The target was the Fe2+ transport system protein FeoA from Actinomycetospora.

Target sequence: MRVPEITDATVRPLDQWPVGTRGVLRAVRAAGPRRRRLAELGFVPGAAVEVVGRGAGGLVVGVNADARVAIDRAGAEELWVAGHD

Starting nanobody, numbered sequentially along the chain: QVQLVESGGGSVQAGGSLRLSCVASGDTDSIELVGWFRQAPGKEREGVAALYRDFPITYYADSVKGRFTVSLDNAKNTVYLQMNSLKPEDTALYYCAAKRLEPVTSRELRLRSYWGQGTQVTVSA

The two are predicted to dock like this:
């Protein structure tokens, strides 16, 4: 597992991203069990993410071009990403 | 602002051990990632070990895995690098570095990097 880069970046929550956009997860701004649960689903810093779908209650997010995970609105606001768009 | 101050470097013979410390001060509550990097003369800086403060995730360069251990004491805002079975190839200036999330707007953060001054580790054959 490679040591993460220590460089500057602009980071925004995932919840407002258009369907089809891609980015890299840089921070998970959730506490306790929610952060652990998100990590179990693949949401750890460095993960590649893509917004695959959007609905009233949240997003469907592709993680590392592998899993597709439904994330509620709170989770979408907790996942902070640097975009490639 | 965050300041990082390294200590614990020195000279040791191959096979020996050293423990590096990095004390963080200032606005440390939003530090997300902290770790150790090194640069040997004439080479590019490389990551050695890092950990995320809020996740049980550690990272190691392949060249140090099994020999080095990174750990964090949150109460003291101090990250350690325990270096065992040192080799001449480990000779380098070792830097502590941290990644901190800083607000720009209510929906934008800047991920800022902070670096210490470095502490020299020299391993003789």
């Amino acid at each position: 597992m490679r040591v993460p880069e220590i460089t500057d970046a602009t980071v925004r929550p995932l919840d407002q991203w258009p369907v089809g956009t891609r980015g890299v997860l840089r921070a998970v701004r959730a506490a306790g069990p929610r952060r652990r649960r998100l990590a179990e689903l693949g949401f750890v810093p460095g993960a590649a993410v893509e917004v695959v779908g959007r609905g009233a209650g949240g997003l469907v997010v592709g993680v590392n071009a592998d899993a597709r995970v439904a994330i509620d609105r709170a989770g979408a606001e907790e996942l902070w990403v640097a975009g490639h768009d | 602002q965050v300041q990082l101050v390294e200590s614990g470097g020195g000279s040791v013979q191959a096979g020996g051990s050293l423990r590096l410390s990095c004390v963080a001060s200032g606005d440390t509550d939003s530090i997300e990632l902290v770790g150790w990097f090194r640069q040997a003369p004439g080479k590019e800086r490389e990551g050695v070990a890092a950990l995320y403060r809020d996740f049980p995730i550690t990272y190691y360069a392949d060249s140090v895995k099994g020999r080095f251990t990174v750990s964090l004491d949150n109460a003291k805002n101090t990250v350690y690098l325990q270096m065992n079975s040192l080799k001449p190839e480990d000779t380098a200036l070792y830097y502590c570095a941290a990644k901190r999330l800083e607000p720009v707007t209510s929906r934008e953060l800047r991920l800022r990097s902070y670096w210490g001054q470095g502490t020299q580790v020299t391993v003789s054959a």

All structures, and all effects of substitutions on binding, were computed rather than measured.

## Mutant 1: L101W+R107W

In the nanobody's CDR3, Leu101 lay against target Ala27, while Arg107 formed a salt bridge with target Asp15 and touched Gln16. With tryptophan at both positions, the model judged binding far less likely than for the starting design. It found no reliable arrangement of the complex, perhaps because the large rings did not fit.

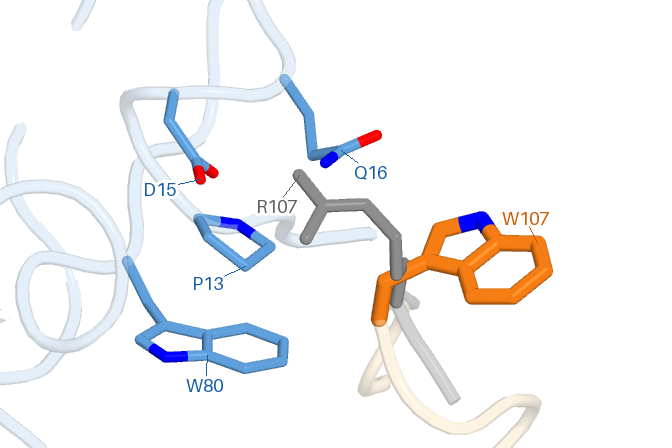
R107W beside target Pro13, Asp15, Gln16 and Trp80, with the old side chain gray, the new one orange and target residues blue. Only one of the repeated predictions is pictured each time, with dashes for its possible hydrogen bonds; the discussion ignores those that don't recur across predictions.

## Mutant 2: L33W+I57L+Y59F+A98G

Binder Leu33 contacted target Pro4 and Ile6, Ile57 met target Val44, Tyr59 covered the target's first four residues, and Ala98 grazed its Ile6. The mutant was less likely to bind, by the model. Its placement was uncertain, and no single substitution could be blamed.

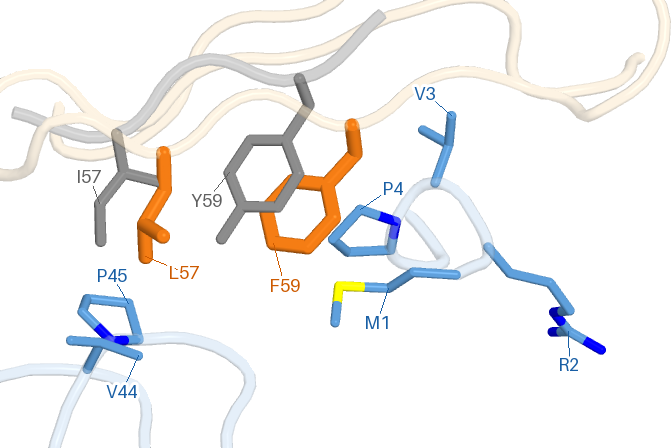
Y59F and I57L with target Met1 to Pro4, Val44 and Pro45.

## Mutant 3: E32D+L33P+R107N+L109A

In CDR1, Glu32 had no stable partner and Leu33 met target Pro4 and Ile6. In CDR3, Arg107 paired with target Asp15, while Leu109 touched target Arg29 and Trp80 and shared a backbone hydrogen bond with Val11. Predicted to be more likely to bind, this mutant became the incumbent.

Ala109 kept the backbone bond and the contact with target Trp80, Asn107 retained target Gln16 without the salt bridge, and Pro33 only brushed its neighbours. Binder Ala50 and Leu101 newly reached target Pro4 and Arg29, respectively. Smaller side chains may have let the loops settle better, although their separate effects were unresolved.

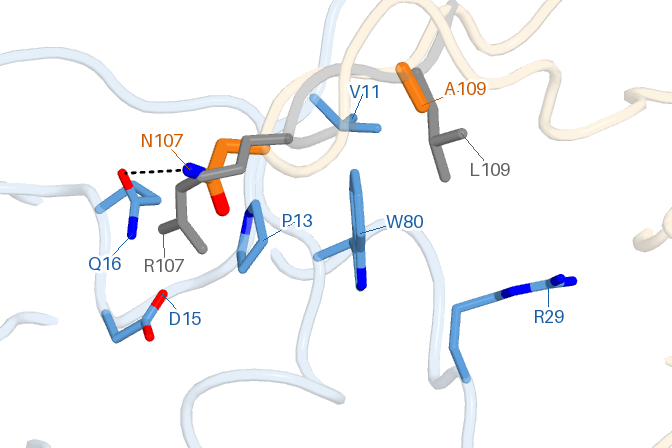
R107N and L109A with target Val11, Asp15, Gln16, Arg29 and Trp80.

## Mutant 4: S30M+Y59F+N107Q+E108R

Binder Ser30 made no lasting contact, Tyr59 covered the target's N-terminus, Asn107 touched its Gln16, and Glu108 lay against its Thr10 and Arg12. Modelled binding became far less likely, and no dependable complex emerged. Repulsion between the new Arg108 and target Arg12 was one plausible contributor.

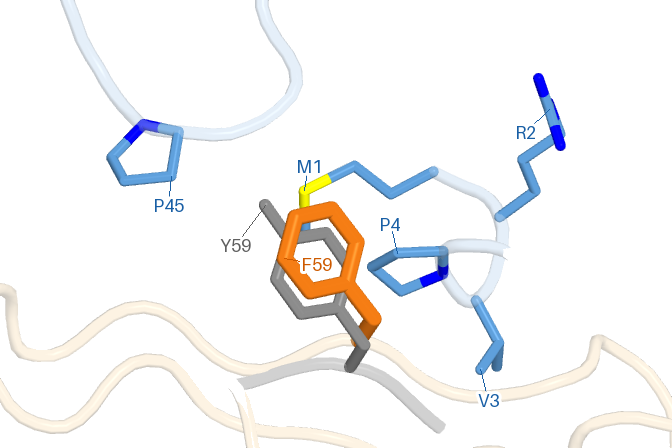
Y59F beside target Met1 to Pro4 and Pro45.

## Mutant 5: S30D+P33N+F55L+A109Y

Phe55 in CDR2 occupied a patch formed by target Val28, Arg35, Ala39, Val44 and Pro45. Binder Ser30 had no steady partner, Pro33 skimmed target Pro4 and Ile6, and Ala109 adjoined target Val11 and Trp80. The model rated the mutant far less likely to bind and could not place it reliably. Tyrosine may have crowded the backbone pairing at position 109, but its effect was not isolated.

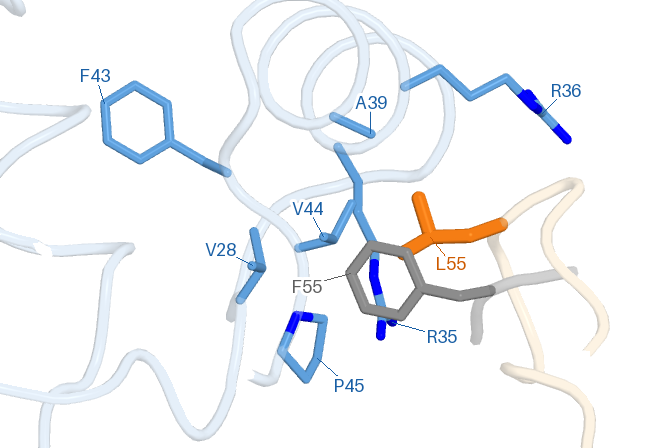
F55L among target Val28, Arg35, Ala39, Val44 and Pro45.

## Mutant 6: F55L+N107G

Binder Phe55, in its largely hydrophobic patch, was now replaced together with Asn107, the neighbour of target Gln16. The predicted likelihood of binding was about the same, and the incumbent stayed.

Leu55 retained only target Arg35, and Gly107 made glancing contacts. Binder Asp32 and Arg53 gained polar bonds to target Arg35, Asp54 exchanged its backbone bond there for a hydrogen bond to target Gly32, and Ile57 left target Val44. The new bonds may have offset the lost packing.

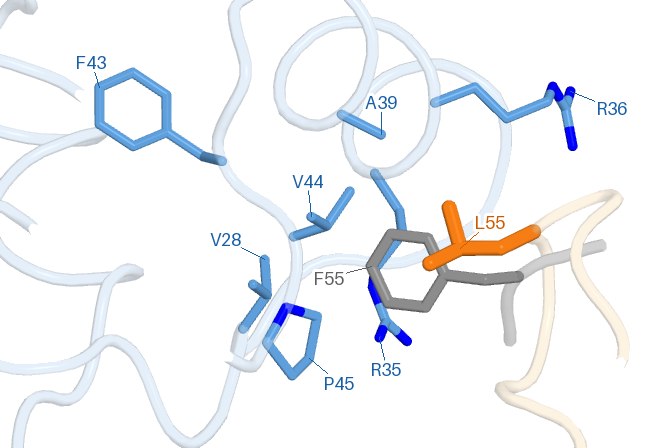
F55L with target Val28, Arg35, Arg36, Ala39 and Phe43 to Pro45.

## Mutant 7: F55N+L111Y

Binder Phe55 filled the patch around target Val28, while Leu111 paired its backbone with target Ala9 and leaned on Arg26. This mutant was far less likely to bind, by the model, and lacked a credible bound structure. A polar amide in the hydrophobic patch, or a bulky ring beside the paired backbones, could have been responsible.

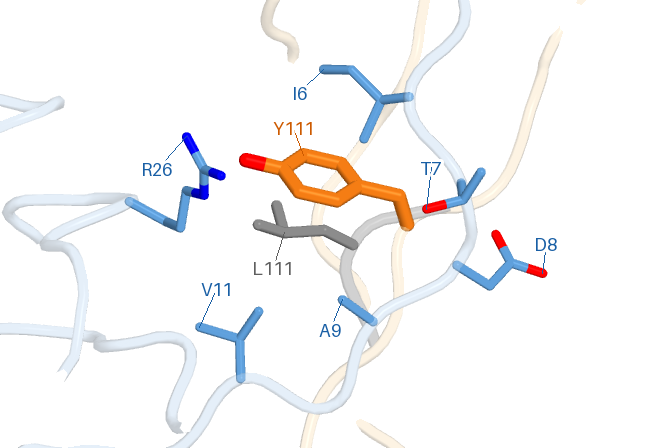
L111Y near target Ile6 to Ala9, Val11 and Arg26.

## Mutant 8: S113V

Ser113 in CDR3 touched target Ile6 and Thr7 and hydrogen-bonded to Asp8 through both backbone and side chain. Valine alone made predicted binding far less likely, leaving the complex undefined. It probably failed because it lacks the hydroxyl that suits a carboxylate and adds branching close to the backbone.

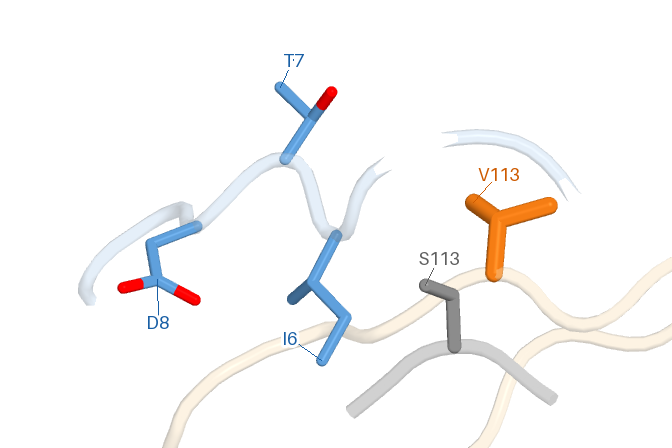
S113V beside target Ile6, Thr7 and Asp8.

## Mutant 9: D54L

Asp54 in CDR2 engaged target Arg35 through packing, a backbone hydrogen bond and a salt bridge. The model found the leucine mutant more likely to bind, and it became the incumbent. Leu54 kept the packing and the backbone bond, so the salt bridge appeared dispensable. Leucine may suit the aliphatic stem of arginine, although no new contact explained the gain.

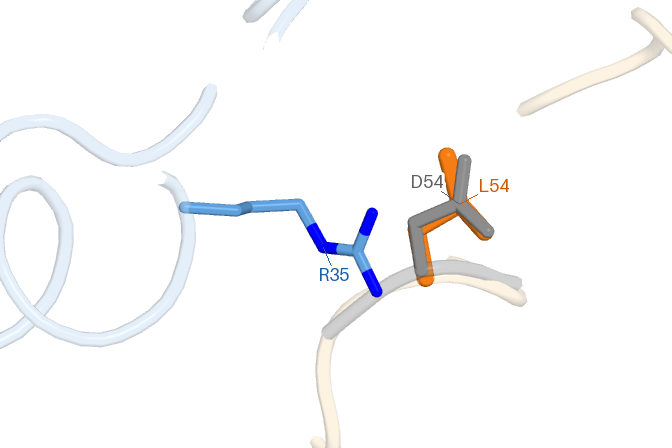
D54L beside target Arg35.

## Mutant 10: K99Q+L101R+P103Y+N107T

Binder Lys99 bonded to the backbone of target Glu5, touched Ile6 and sat near the similarly charged Arg26. Leu101 met target Ala27 and Arg29, Pro103 grazed that arginine, and Asn107 touched target Gln16. Binding was computed to be far less likely, with no trustworthy pose. Among several possible causes, Arg101 would have brought positive charge to an arginine-rich surface.

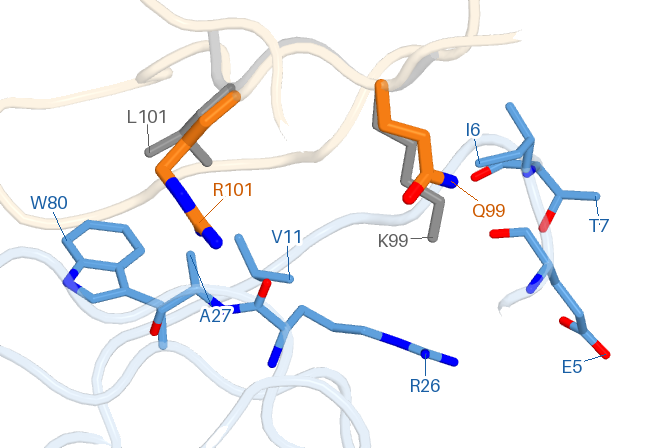
L101R and K99Q, laid onto the earlier design's pose, near target Glu5, Ile6, Arg26 and Ala27.

## Mutant 11: P33L+S106Q+A109V+R112K

Binder Pro33 rested on target Pro4, and Ala109 adjoined target Val11 and Trp80. Ser106 and Arg112 lightly touched target Trp80 and Asp8, respectively. Together the substitutions left the nanobody far less likely to bind, by the model. Without a reliable structure, the cause remained unclear.

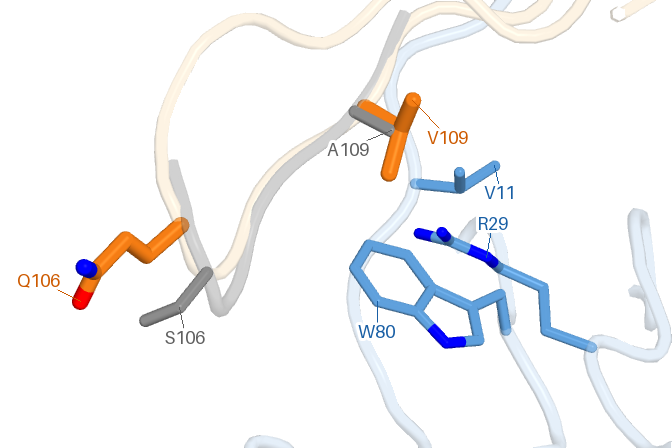
A109V and S106Q with target Val11, Arg29 and Trp80.

## Mutant 12: R110K

Arg110 in CDR3 formed a salt bridge with target Asp8. The lysine mutant was predicted to be about as likely to bind and was not carried forward. Lys110 merely brushed target Ala9 and Thr10, suggesting that this salt bridge contributed little.

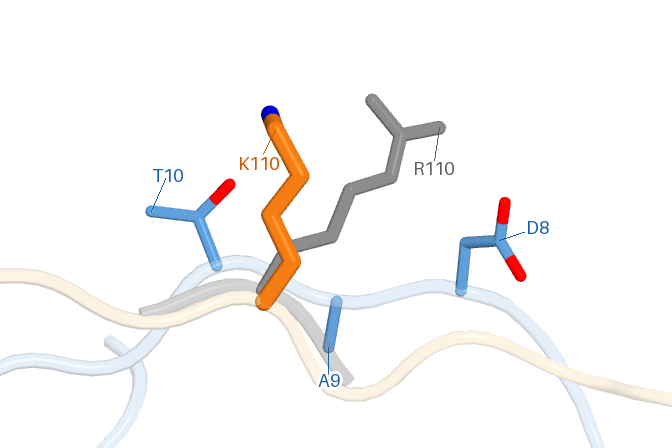
R110K near target Asp8, Ala9 and Thr10.

## Mutant 13: P56G+R110K

The same replacement of Arg110, the partner of target Asp8, was combined with one at binder Pro56, which had no stable contact. The model considered this pair far less likely to bind.

Gly56 remained unengaged and Lys110 hydrogen-bonded to target Thr10, while binder Tyr52 gained target Pro4 and Leu111 lost target Val11. These small shifts did not explain so large a decline.

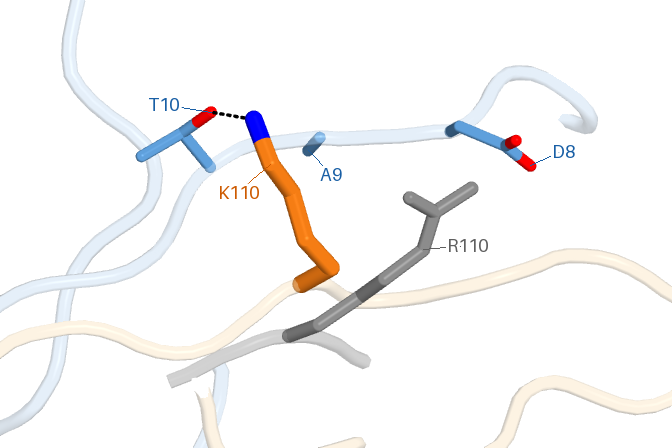
R110K with target Asp8 to Thr10.

## Mutant 14: P103E

Pro103 in CDR3 made only marginal contact with target Arg29. Glutamate made binding less likely in the model. Glu103 found no steady partner despite the nearby positive charge, and losing proline's rigidity may have loosened the loop.

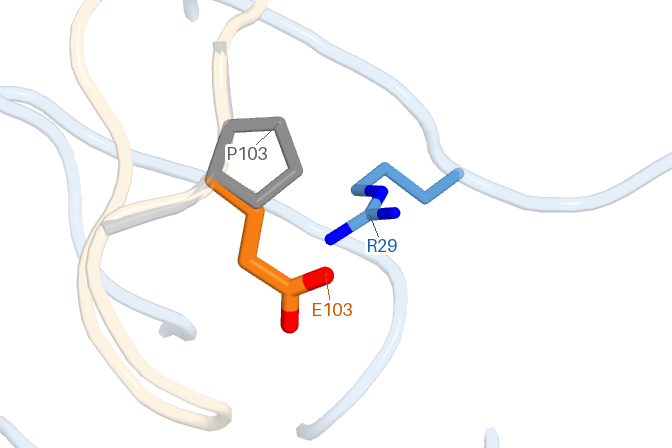
P103E near target Arg29.

## Mutant 15: I57G

Ile57 in CDR2 lay against target Val44. Removing its side chain left the computed likelihood of binding essentially unchanged, and the incumbent was retained. Gly57 lost the contact while binder Tyr52 reached target Pro4, so the isoleucine's contribution seemed small or replaceable.

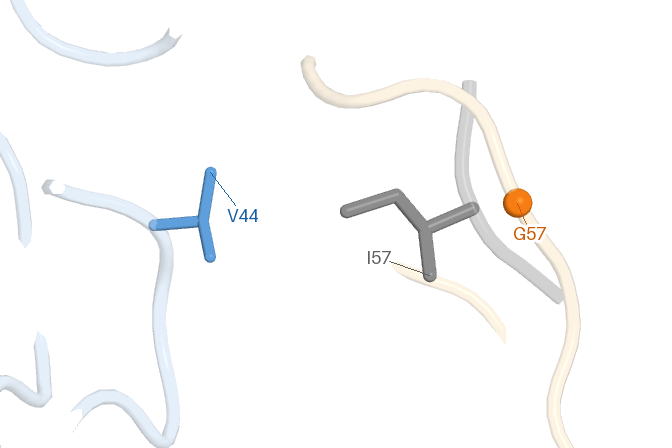
I57G beside target Val44.

## Mutant 16: R110K+S113V

Binder Arg110 and Ser113 both engaged target Asp8, by a salt bridge and hydrogen bonds respectively. By the model, the mutant was far less likely to bind, and its position could not be established. The earlier single substitutions pointed to S113V as the probable cause.

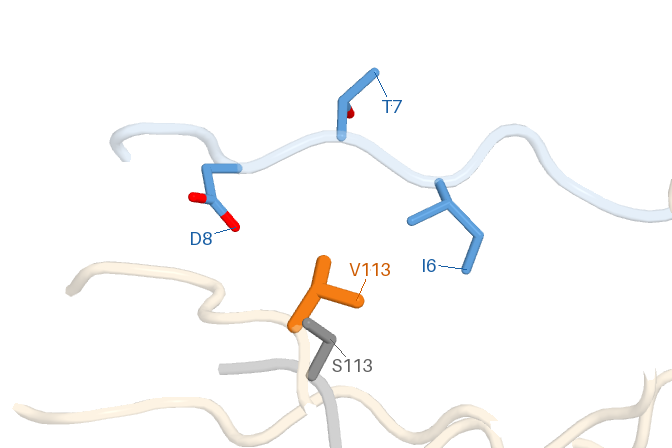
S113V with target Ile6 to Asp8.

## Mutant 17: P56G+K99G

Binder Pro56 had no steady partner, whereas Lys99 contacted target Glu5 and Ile6 and held its charge close to Arg26. The mutant emerged as more likely to bind in the model and replaced the incumbent.

Gly56 made no lasting contact and Gly99 only grazed target Ile6. Binder Tyr52 gained a hydrogen bond to target Arg26 and contact with Gly46, and Pro33 met target Ile6, while some contacts with target Arg2 to Pro4 disappeared. Relief of charge repulsion was a plausible explanation, though K99G was never tested alone.

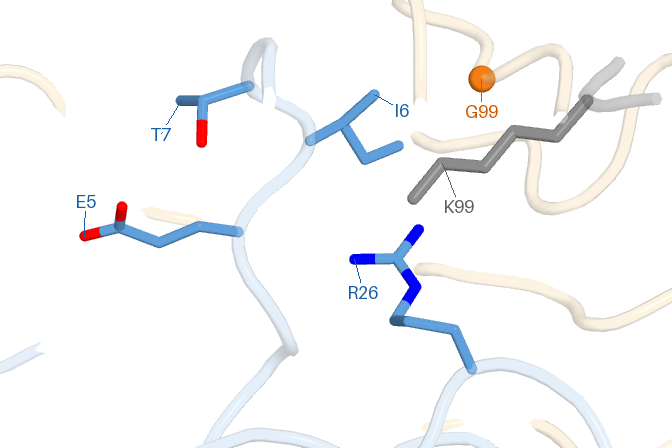
K99G near target Glu5, Ile6, Thr7 and Arg26.

## Mutant 18: Y52G+L101W+N107K+S113F

Binder Tyr52 and Ser113 hydrogen-bonded to target Arg26 and Asp8, respectively. Leu101 touched target Val11, and Asn107 met target Pro13 and Gln16. Predicted binding was far less likely, and no convincing complex formed. Losing the Ser113 hydroxyl fitted the earlier declines, but the other substitutions could also have contributed.

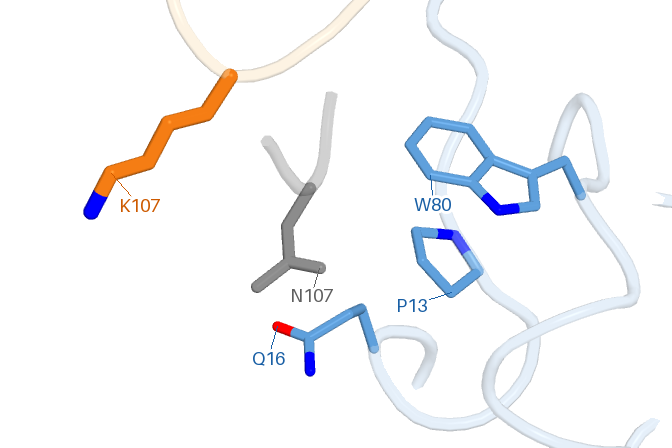
N107K, laid onto the earlier design's pose, near target Pro13, Gln16 and Trp80.

## The resulting design and the target's preferences

The best design was mutant 17, carrying E32D+L33P+D54L+P56G+K99G+R107N+L109A. By the model, it was far more likely to bind than the starting nanobody, and its interface was predicted with moderate confidence.

Final sequence: QVQLVESGGGSVQAGGSLRLSCVASGDTDSIDPVGWFRQAPGKEREGVAALYRLFGITYYADSVKGRFTVSLDNAKNTVYLQMNSLKPEDTALYYCAAGRLEPVTSNEARLRSYWGQGTQVTVSA

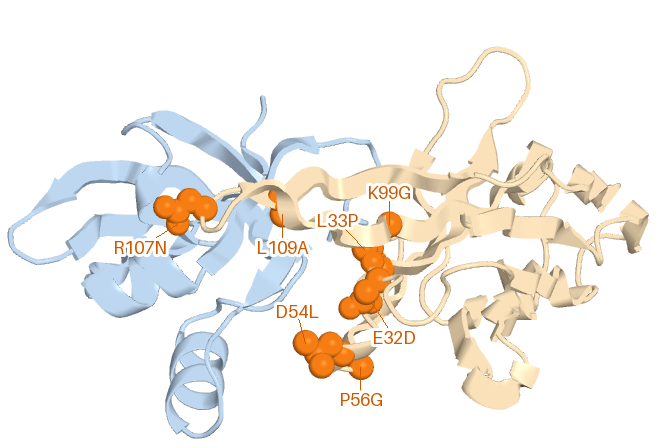
The final complex, with the target pale blue, the binder pale orange and side chains that differ from the start as orange spheres.

The predictions favored a CDR3 running along target Ile6 to Arg12, with backbone bonds from binder Ala109 and Leu111, an acidic Glu108 facing target Arg12 and, most clearly, the small hydroxyl side chain of Ser113 at target Asp8. Nonpolar binder Pro33, Phe37 and Ala97 surrounded target Ile6. In CDR2, Tyr59 covered the target's N-terminus, Tyr52 bonded to its Arg26, and Phe55 met its Val28, Arg35 and Pro45, although leucine was tolerated at position 55 in one combination.

The favored designs also acquired leucine at binder position 54 and, within combinations, smaller residues at 33, 99, 107 and 109. Salt bridges from positions 54, 107 and 110 appeared expendable. The predictions argued against valine at 113 and glutamate at 103 and, less directly, against large aromatic rings in CDR3 or positive charge facing the target's arginines.